Our target is a DUF995 domain-containing protein from Alphaproteobacteria: MQVADAPLTAQEFEAYATGKTLSYAQGGVVWGAEQYLPGRRVIWAFTEDDCQYGHWFEDQGNICFLYEDQDQPQCWRFFRETTGLRAIFMGADGGTSLSEVGQSETPLNCPGPDVGV

Our starting binder is a nanobody: DVQLVESGGGLVQPGGSLRLSCAASGFTSNDYAMGWFRQAPGKEREFIGAIIVALNFPFYAVSEKGRFTISRDNSKNTLYLQMNSLRPEDTAVYYCAALPLAISGSDLEDYWGQGTLVTVSS

In silico complex, binder last:
């Protein structure tokens, strides 16, 4: 079995994700949902009161996310699978693997889209 | 005392519809995604979709073709699965589950119902 399909490029990732809200999980534990907006902007949420606004960018083949309340980006490599995206965290060796478990074209129920960024 | 009790399974003809219910009690639903899985004979358990309760946000497996709709009645703490245009390959045991959210802490357990059998027979 071939181990390495190439990770998605920024263009491939953008084409897949923009306009969708994706939910990710690891080991039966749901991490939340991320809405992907035009302009590489994102909203990450667990609850309606805990919406995190940010953006993503490409860095050295990784897809990196920076949220307004964080000073360090989180960088991932994304792979396309039949069931959706798989993401591997690039910060720690052998890092966290998340799988897209579901999607919606409906926006998150977050307060005001006035993204001051 | 956590309980997830599924109901509404049974025998249905192809092209028919069923609505499954899952009555939930004994835990704080806002710490969970409430969802549906199924397992056909000889196959691995398959995710259908879920609602992140605190967001009131449903999401569905990528393979879902829009025949199934998940909803929840907040006042009754009851999760529903509306299944339309049923096919013989939808025959499976359907499970309700409460899946912990990562933000709610690592000490939460998942919870599972006993399952309800749906048979789609030609």
């Amino acid at each position: 079995m071939q181990v390495a399909d190439a990770p998605l490029t920024a263009q491939e990732f953008e084409a897949y994700a923009t306009g969708k809200t994706l939910s990710y999980a690891q080991g039966g534990v749901v991490w939340g949902a991320e809405q992907y907006l035009p302009g590489r902007r994102v909203i990450w949420a667990f609850t309606e009161d805990d919406c995190q606004y940010g953006h993503w960018f490409e860095d050295q083949g990784n897809i990196c996310f920076l949220y307004e309340d964080q000073d360090q980006p989180q960088c991932w490599r994304f792979f396309r699978e039949t069931t959706g995206l798989r993401a591997i965290f690039m910060g720690a060796d052998g890092g966290t693997s998340l799988s897209e478990v579901g999607q919606s074209e409906t926006p998150l129920n977050c307060p005001g889209p006035d993204v001051g960024v | 005392d956590v309980q997830l009790v599924e109901s509404g399974g049974g025998l249905v003809q192809p092209g028919g519809s069923l609505r499954l219910s899952c009555a939930a009690s004994g835990f704080t639903s806002n710490d969970y995604a409430m969802g549906w899985f199924r397992q056909a004979p000889g196959k691995e358990r398959e995710f259908i979709g879920a609602i992140i309760v605190a967001l009131n946000f449903p999401f569905y497996a990528v393979s879902e073709k829009g025949r199934f709709t998940i909803s929840r009645d907040n006042s009754k703490n009851t999760l529903y699965l509306q299944m339309n245009s049923l096919r013989p390959e939808d025959t499976a045991v359907y499970y309700c589950a409460a899946l912990p959210l990562a933000i709610s802490g690592s000490d939460l357990e998942d919870y599972w119902g006993q399952g309800t059998l749906v048979t789609v027979s030609s």

The site spans several target strands and the loops beside them. The nanobody's CDR3 lies against target V30, W31 and F46, while CDR2 reaches from target G32 and T47 across to the strands carrying S23 and Q103. Numbering is sequential along each chain, with no antibody scheme. Every structure and outcome here is a computer prediction, and nothing has been measured at the bench. Each step edits the best binder so far, which we call the parent.

We begin in CDR2 with L55→R, which is predicted to be harmful. The leucine rests against target A45, F46 and T47, and with arginine the nanobody can no longer be placed reliably. A long, charged side chain probably suits this largely nonpolar patch poorly, and we keep the leucine.

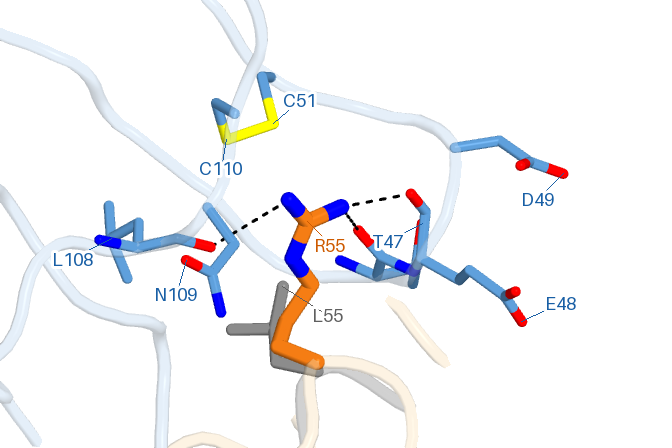
L55→R, with the old side chain in gray, the new one in orange, and target residues including T47, E48 and L108 in blue. The close-ups each come from a single predicted structure, whose polar contacts are dashed; the description keeps to bonds found in a majority of the models.

Further along CDR2, F59→Q is predicted to be severely damaging. The ring lies across target S23, V101, G102 and Q103, whereas the glutamine variant has no trustworthy position on the target. This strand surface may prefer a nonpolar cover, despite its own polar residues.

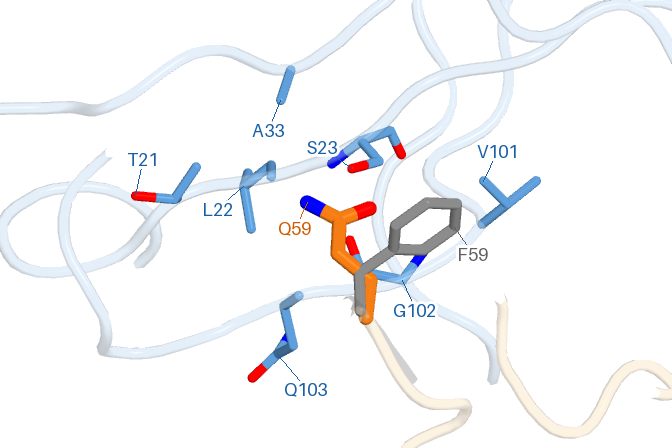
F59→Q, laid onto the parent's pose near target S23, V101, G102 and Q103.

I52→L, also in CDR2, is predicted to be harmful. Isoleucine meets target V30 and G32, and with leucine the binding arrangement becomes uncertain. The two side chains are isomers, so the likely issue is shape, specifically where the chain branches.

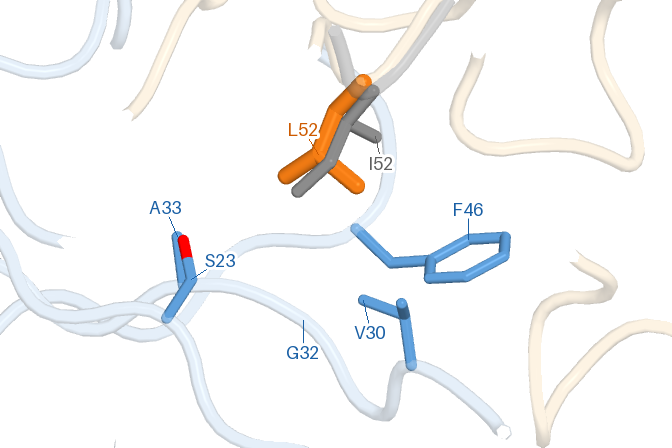
I52→L beside target V30, G32 and F46.

Now take T28→N + F59→L, a pair that is predicted to be helpful. Binder position 28, in CDR1, makes no consistent contact before or after. Binder L59 keeps target S23, G102 and Q103 but gives up V101, while the nearby binder F57 trades target A33 for P107. An aromatic ring thus seems unnecessary at 59, although we cannot credit either edit alone. Both go into the new parent.

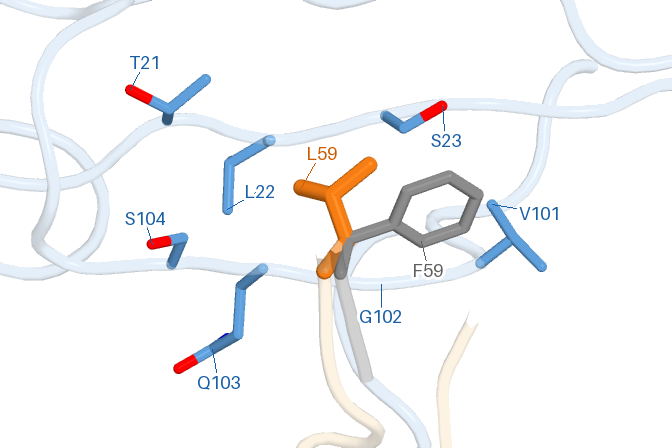
F59→L among target S23, V101, G102 and Q103.

Moving to CDR3, L99→W is predicted to be very harmful. The parent's leucine leans on target V30, and the tryptophan variant finds no convincing fit. There may simply be too little room for a double ring beside this target loop.

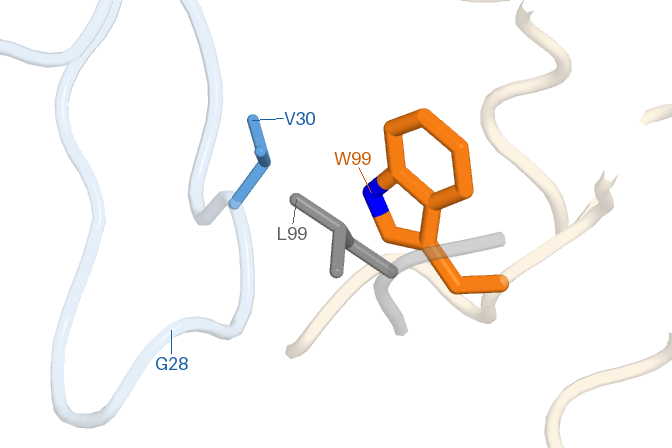
L99→W next to target G28 and V30.

The pair L55→F + P100→A is predicted to be severely damaging. In the parent, L55 covers target A45, F46 and T47, and P100 in CDR3 makes a backbone hydrogen bond with target V30. The edited complex cannot be modelled with confidence. Extra bulk at 55 or a looser backbone at 100 could each be responsible.

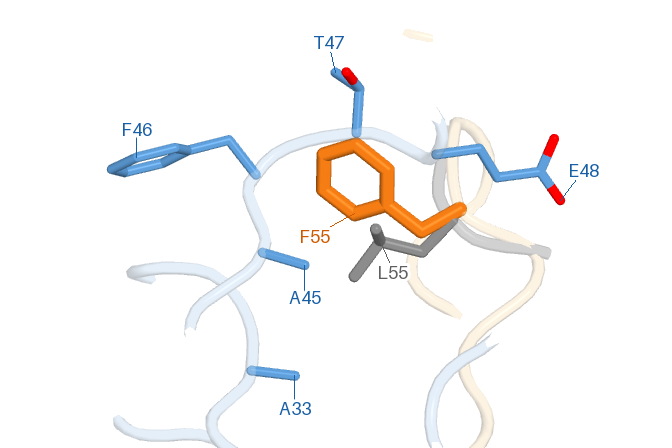
L55→F, superimposed on the parent's pose by target A45, F46 and T47.

What about L99→V? It is predicted to be harmful, though less so than tryptophan. Where leucine sits against target V30, valine only grazes target G28 and V30. The short, beta-branched side chain may lack reach or alter the shape of CDR3, and L99 stays.

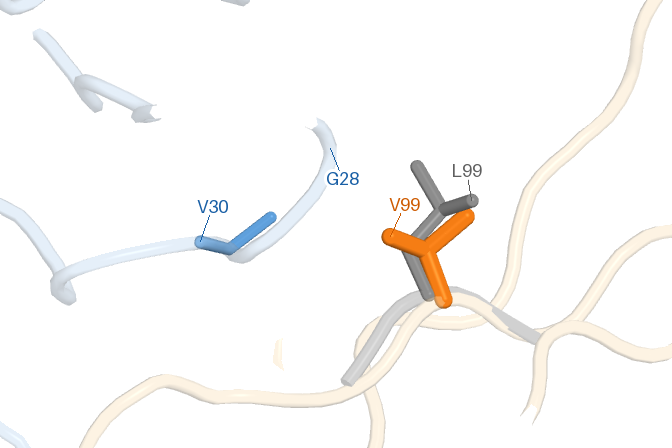
L99→V with target G28 and V30.

Two adjacent CDR2 edits, L55→F + N56→D, are together predicted to be highly damaging. The parent has L55 on the patch around target F46, and N56 brushing target E48. The variant has no dependable placement. Aspartate could repel that glutamate, but the larger ring arrives with it, so the cause remains open.

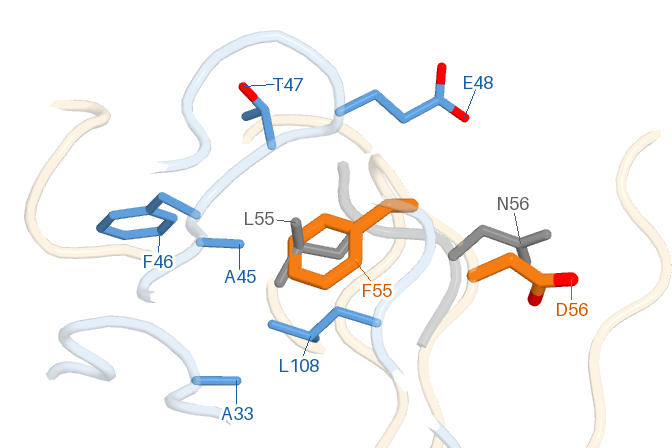
L55→F + N56→D near target A45, F46, T47 and E48.

P100→V, on its own, is predicted to be harmful. The backbone hydrogen bond to target V30 survives, but binder I52 loses its contact with that same valine. Proline may matter because its ring restricts the backbone, holding CDR3 in a shape that lets the neighbouring loop settle against the target too.

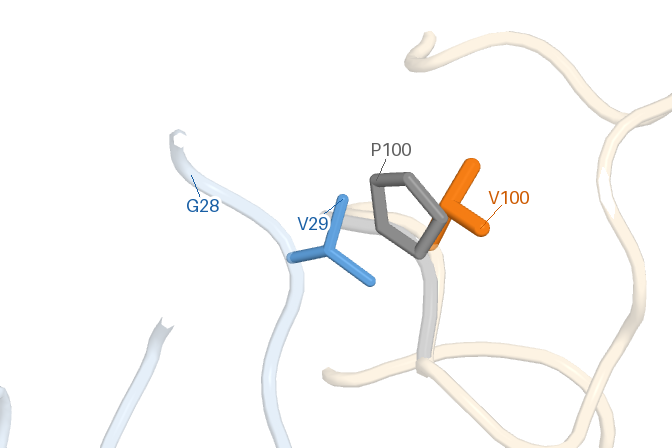
P100→V alongside target G28 and V29.

Back in CDR2, F57→E + L59→V is predicted to be very harmful. Binder F57 spreads over target T21, S104, T106, P107 and L108, with binder L59 on target S23, G102 and Q103. After the edits, no reliable complex emerges. Adding a charge while shortening the neighbour plausibly strips nonpolar cover from these strands, though we cannot separate the two effects.

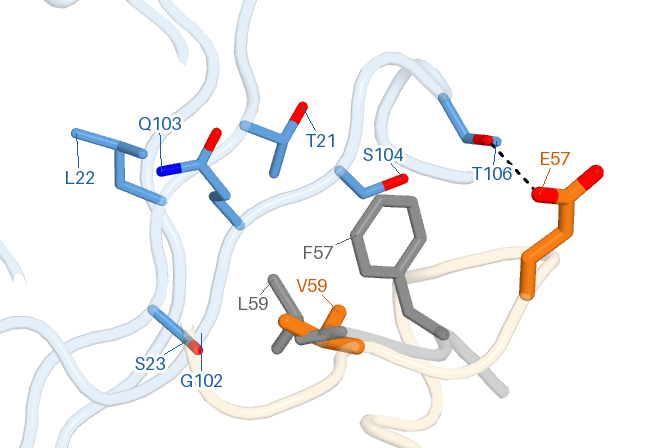
F57→E + L59→V facing target T21, S23, Q103, S104 and T106.

A54→T + P100→F is predicted to be severely damaging. In the parent's CDR2, A54 touches target T47 and forms a backbone hydrogen bond with target E48, as binder P100 does with target V30. The variant's position on the target is uncertain. Both edits add bulk where the main chains approach closely, and either might disturb that approach.

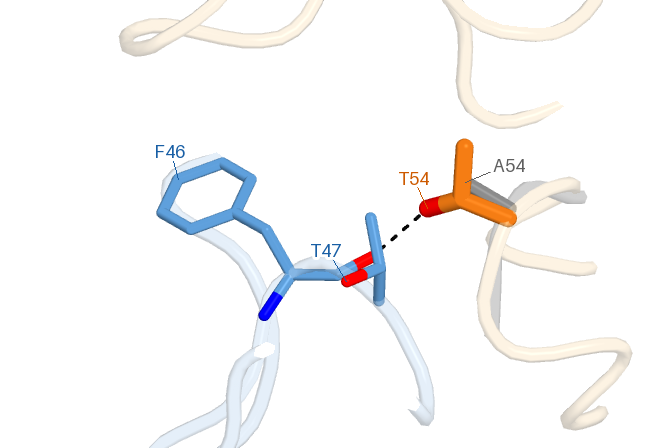
A54→T beside target F46 and T47.

The single edit F57→L is predicted to be advantageous. Leucine keeps target T21 and T106 but lets go of S104, P107 and L108. Meanwhile, binder P58 gains a backbone hydrogen bond to target S104, and binder I52 slips off target G32. Perhaps the smaller side chain lets the CDR2 backbone settle closer to the strand, outweighing the lost packing. L57 joins the parent.

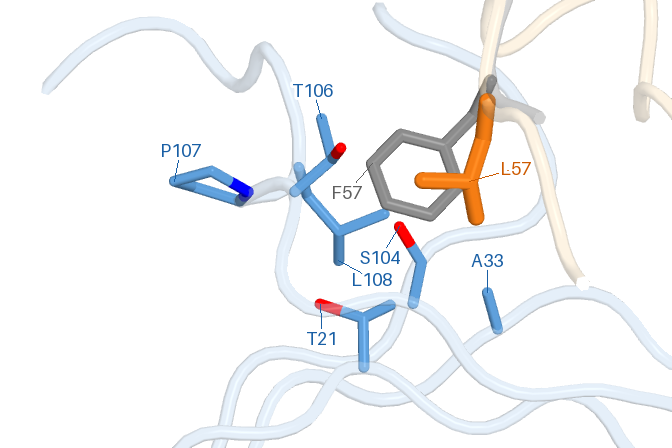
F57→L amid target T21, S104, T106, P107 and L108.

From there, L57→T + I103→Y is predicted to be very harmful. Threonine touches target L108 in place of T21 and T106, while tyrosine in CDR3 meets target F46, as isoleucine does. Binder I52 regains target G32, and binder L59 picks up target T21, yet these gains do not compensate. Either the small polar residue at 57 or the large ring at 103 may be at fault.

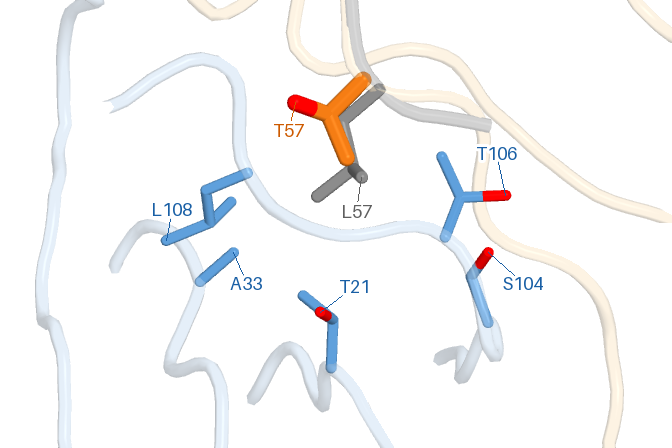
L57→T near target T21, T106 and L108.

In CDR1, the binder edit A33→G is predicted to be damaging. Alanine only skims target V30, and glycine makes no lasting contact. So small a contact hardly explains the outcome, but glycine might also loosen the backbone supporting the binding loops.

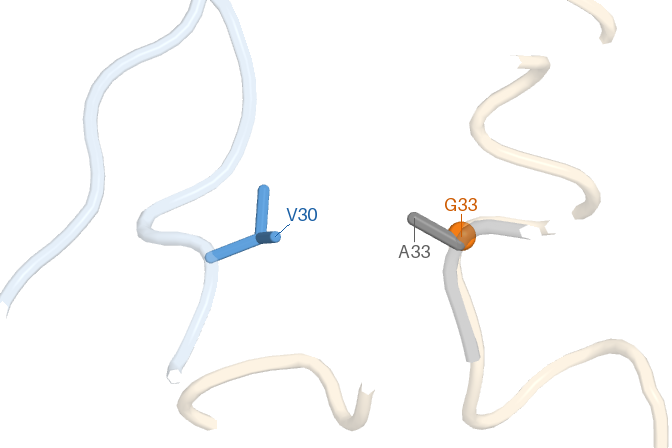
Binder A33→G opposite target V30.

L55→F + A102→N is predicted to be harmful. Phenylalanine holds target F46 and T47 but loses A45. Asparagine, in CDR3, preserves alanine's backbone hydrogen bond to target V30 and its contact with W31. It also reaches target V29, as binder P100 now does, while binder I103 loses target F46. Each pair containing F55 falls behind its parent, which casts suspicion on that ring without isolating it.

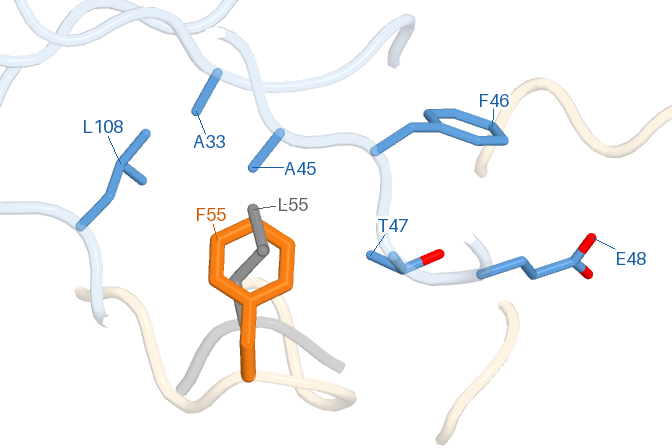
L55→F with target A45, F46, T47 and L108.

Within CDR3, I103→N is predicted to be helpful. Asparagine contacts target F46 just as isoleucine does, and the differences appear elsewhere. Binder L101 now also meets target F46, while binder I52 and L99 settle against target G32 and V30, respectively. A compact polar residue here may leave its nonpolar neighbours room to fit better. We carry N103 forward.

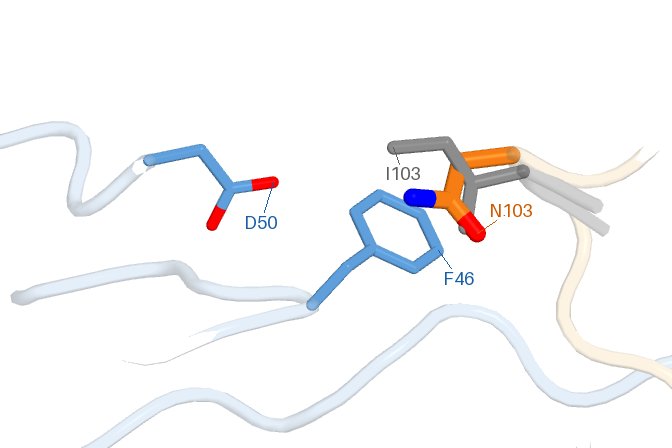
I103→N by target F46 and D50.

The edit L59→P is predicted to be highly damaging. Leucine covers target S23, G102 and Q103, and the proline variant cannot be positioned with any confidence. Proline has less reach and constrains the main chain, so it could upset the flanking hydrogen bonds, from binder P58 to target S104 and binder Y60 to target Q103.

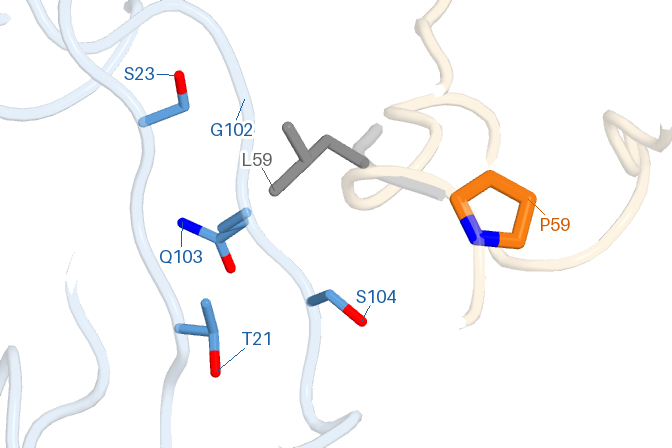
L59→P, overlaid on the parent's pose beside target S23, G102, Q103 and S104.

N103→Y is predicted to be harmful. Tyrosine still touches target F46, but binder L101 no longer does. Since L101 reaches that ring with asparagine at 103, and with neither isoleucine nor tyrosine, a bulkier residue may crowd its neighbour out. The parent keeps asparagine.

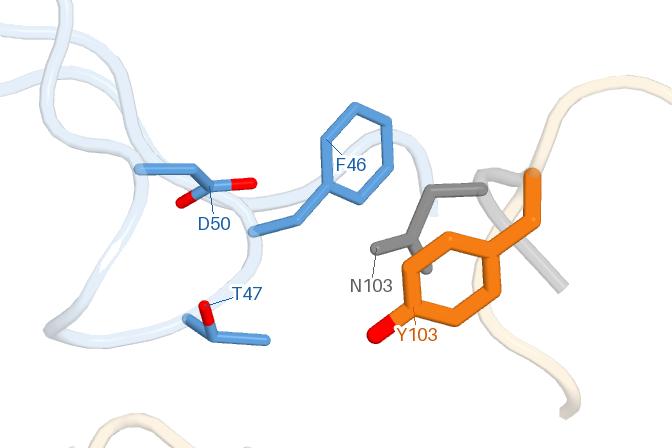
N103→Y near target F46, T47 and D50.

L99→M is predicted to be tolerated, with essentially no change, so the parent stands. Methionine swaps leucine's contact with target V30 for a light touch on G28 and V30. Valine makes similar contacts and fares worse, so contacts alone do not explain the difference. A medium-sized side chain without beta branching may be what this position needs.

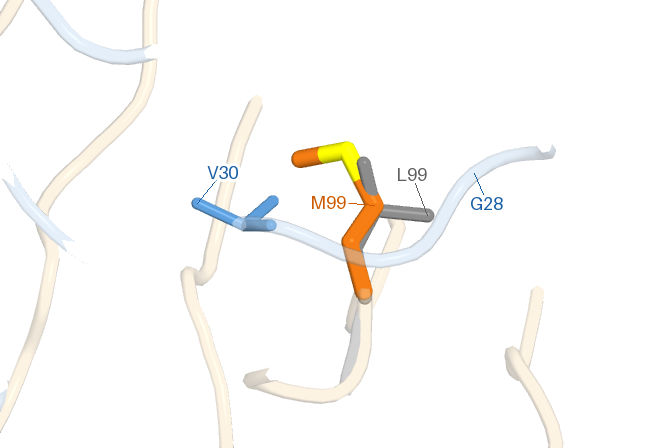
L99→M beside target G28 and V30.

The best design overall carries T28→N + F57→L + F59→L + I103→N, and is predicted to bind far better than the start, with a confidently modelled interface.

Here is its sequence: DVQLVESGGGLVQPGGSLRLSCAASGFNSNDYAMGWFRQAPGKEREFIGAIIVALNLPLYAVSEKGRFTISRDNSKNTLYLQMNSLRPEDTAVYYCAALPLANSGSDLEDYWGQGTLVTVSS

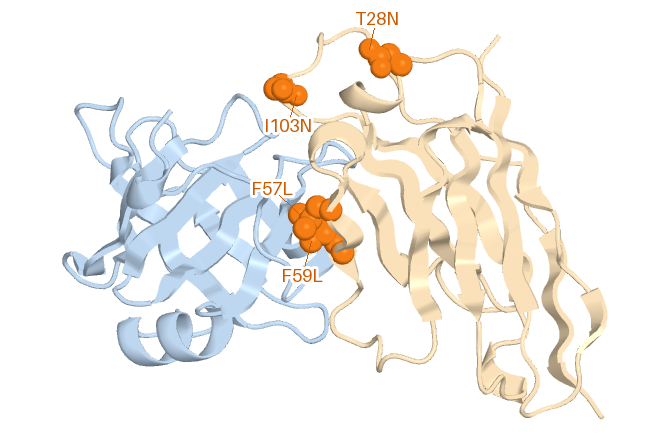
The whole final complex, with the target in pale blue, the binder in pale orange, and side chains that differ from the start as orange spheres.

So what does this target want from a binder? Along its strands, the predictions favor medium-sized nonpolar side chains: leucine at binder 57 against target T106, and leucine at 59 over target S23, G102 and Q103. Backbone hydrogen bonds from binder P58 and Y60 accompany them. Against the target's loops, they favor isoleucine at 52, leucine at 55, and leucine or methionine at 99. Binder P100 and A102 pair with the backbone of target V30, and a compact asparagine at 103 shares target F46 with binder L101.

The predictions argue against glycine at binder 33, leucine at 52, arginine at 55, glutamine or proline at 59, tryptophan or valine at 99, valine at 100 and tyrosine at 103. Acidic residues at 56 or 57 and extra bulk at 54 or 55 are also suspect, though seen only in paired edits. Overall, they favor side chains that fit closely while leaving the two backbones room to meet.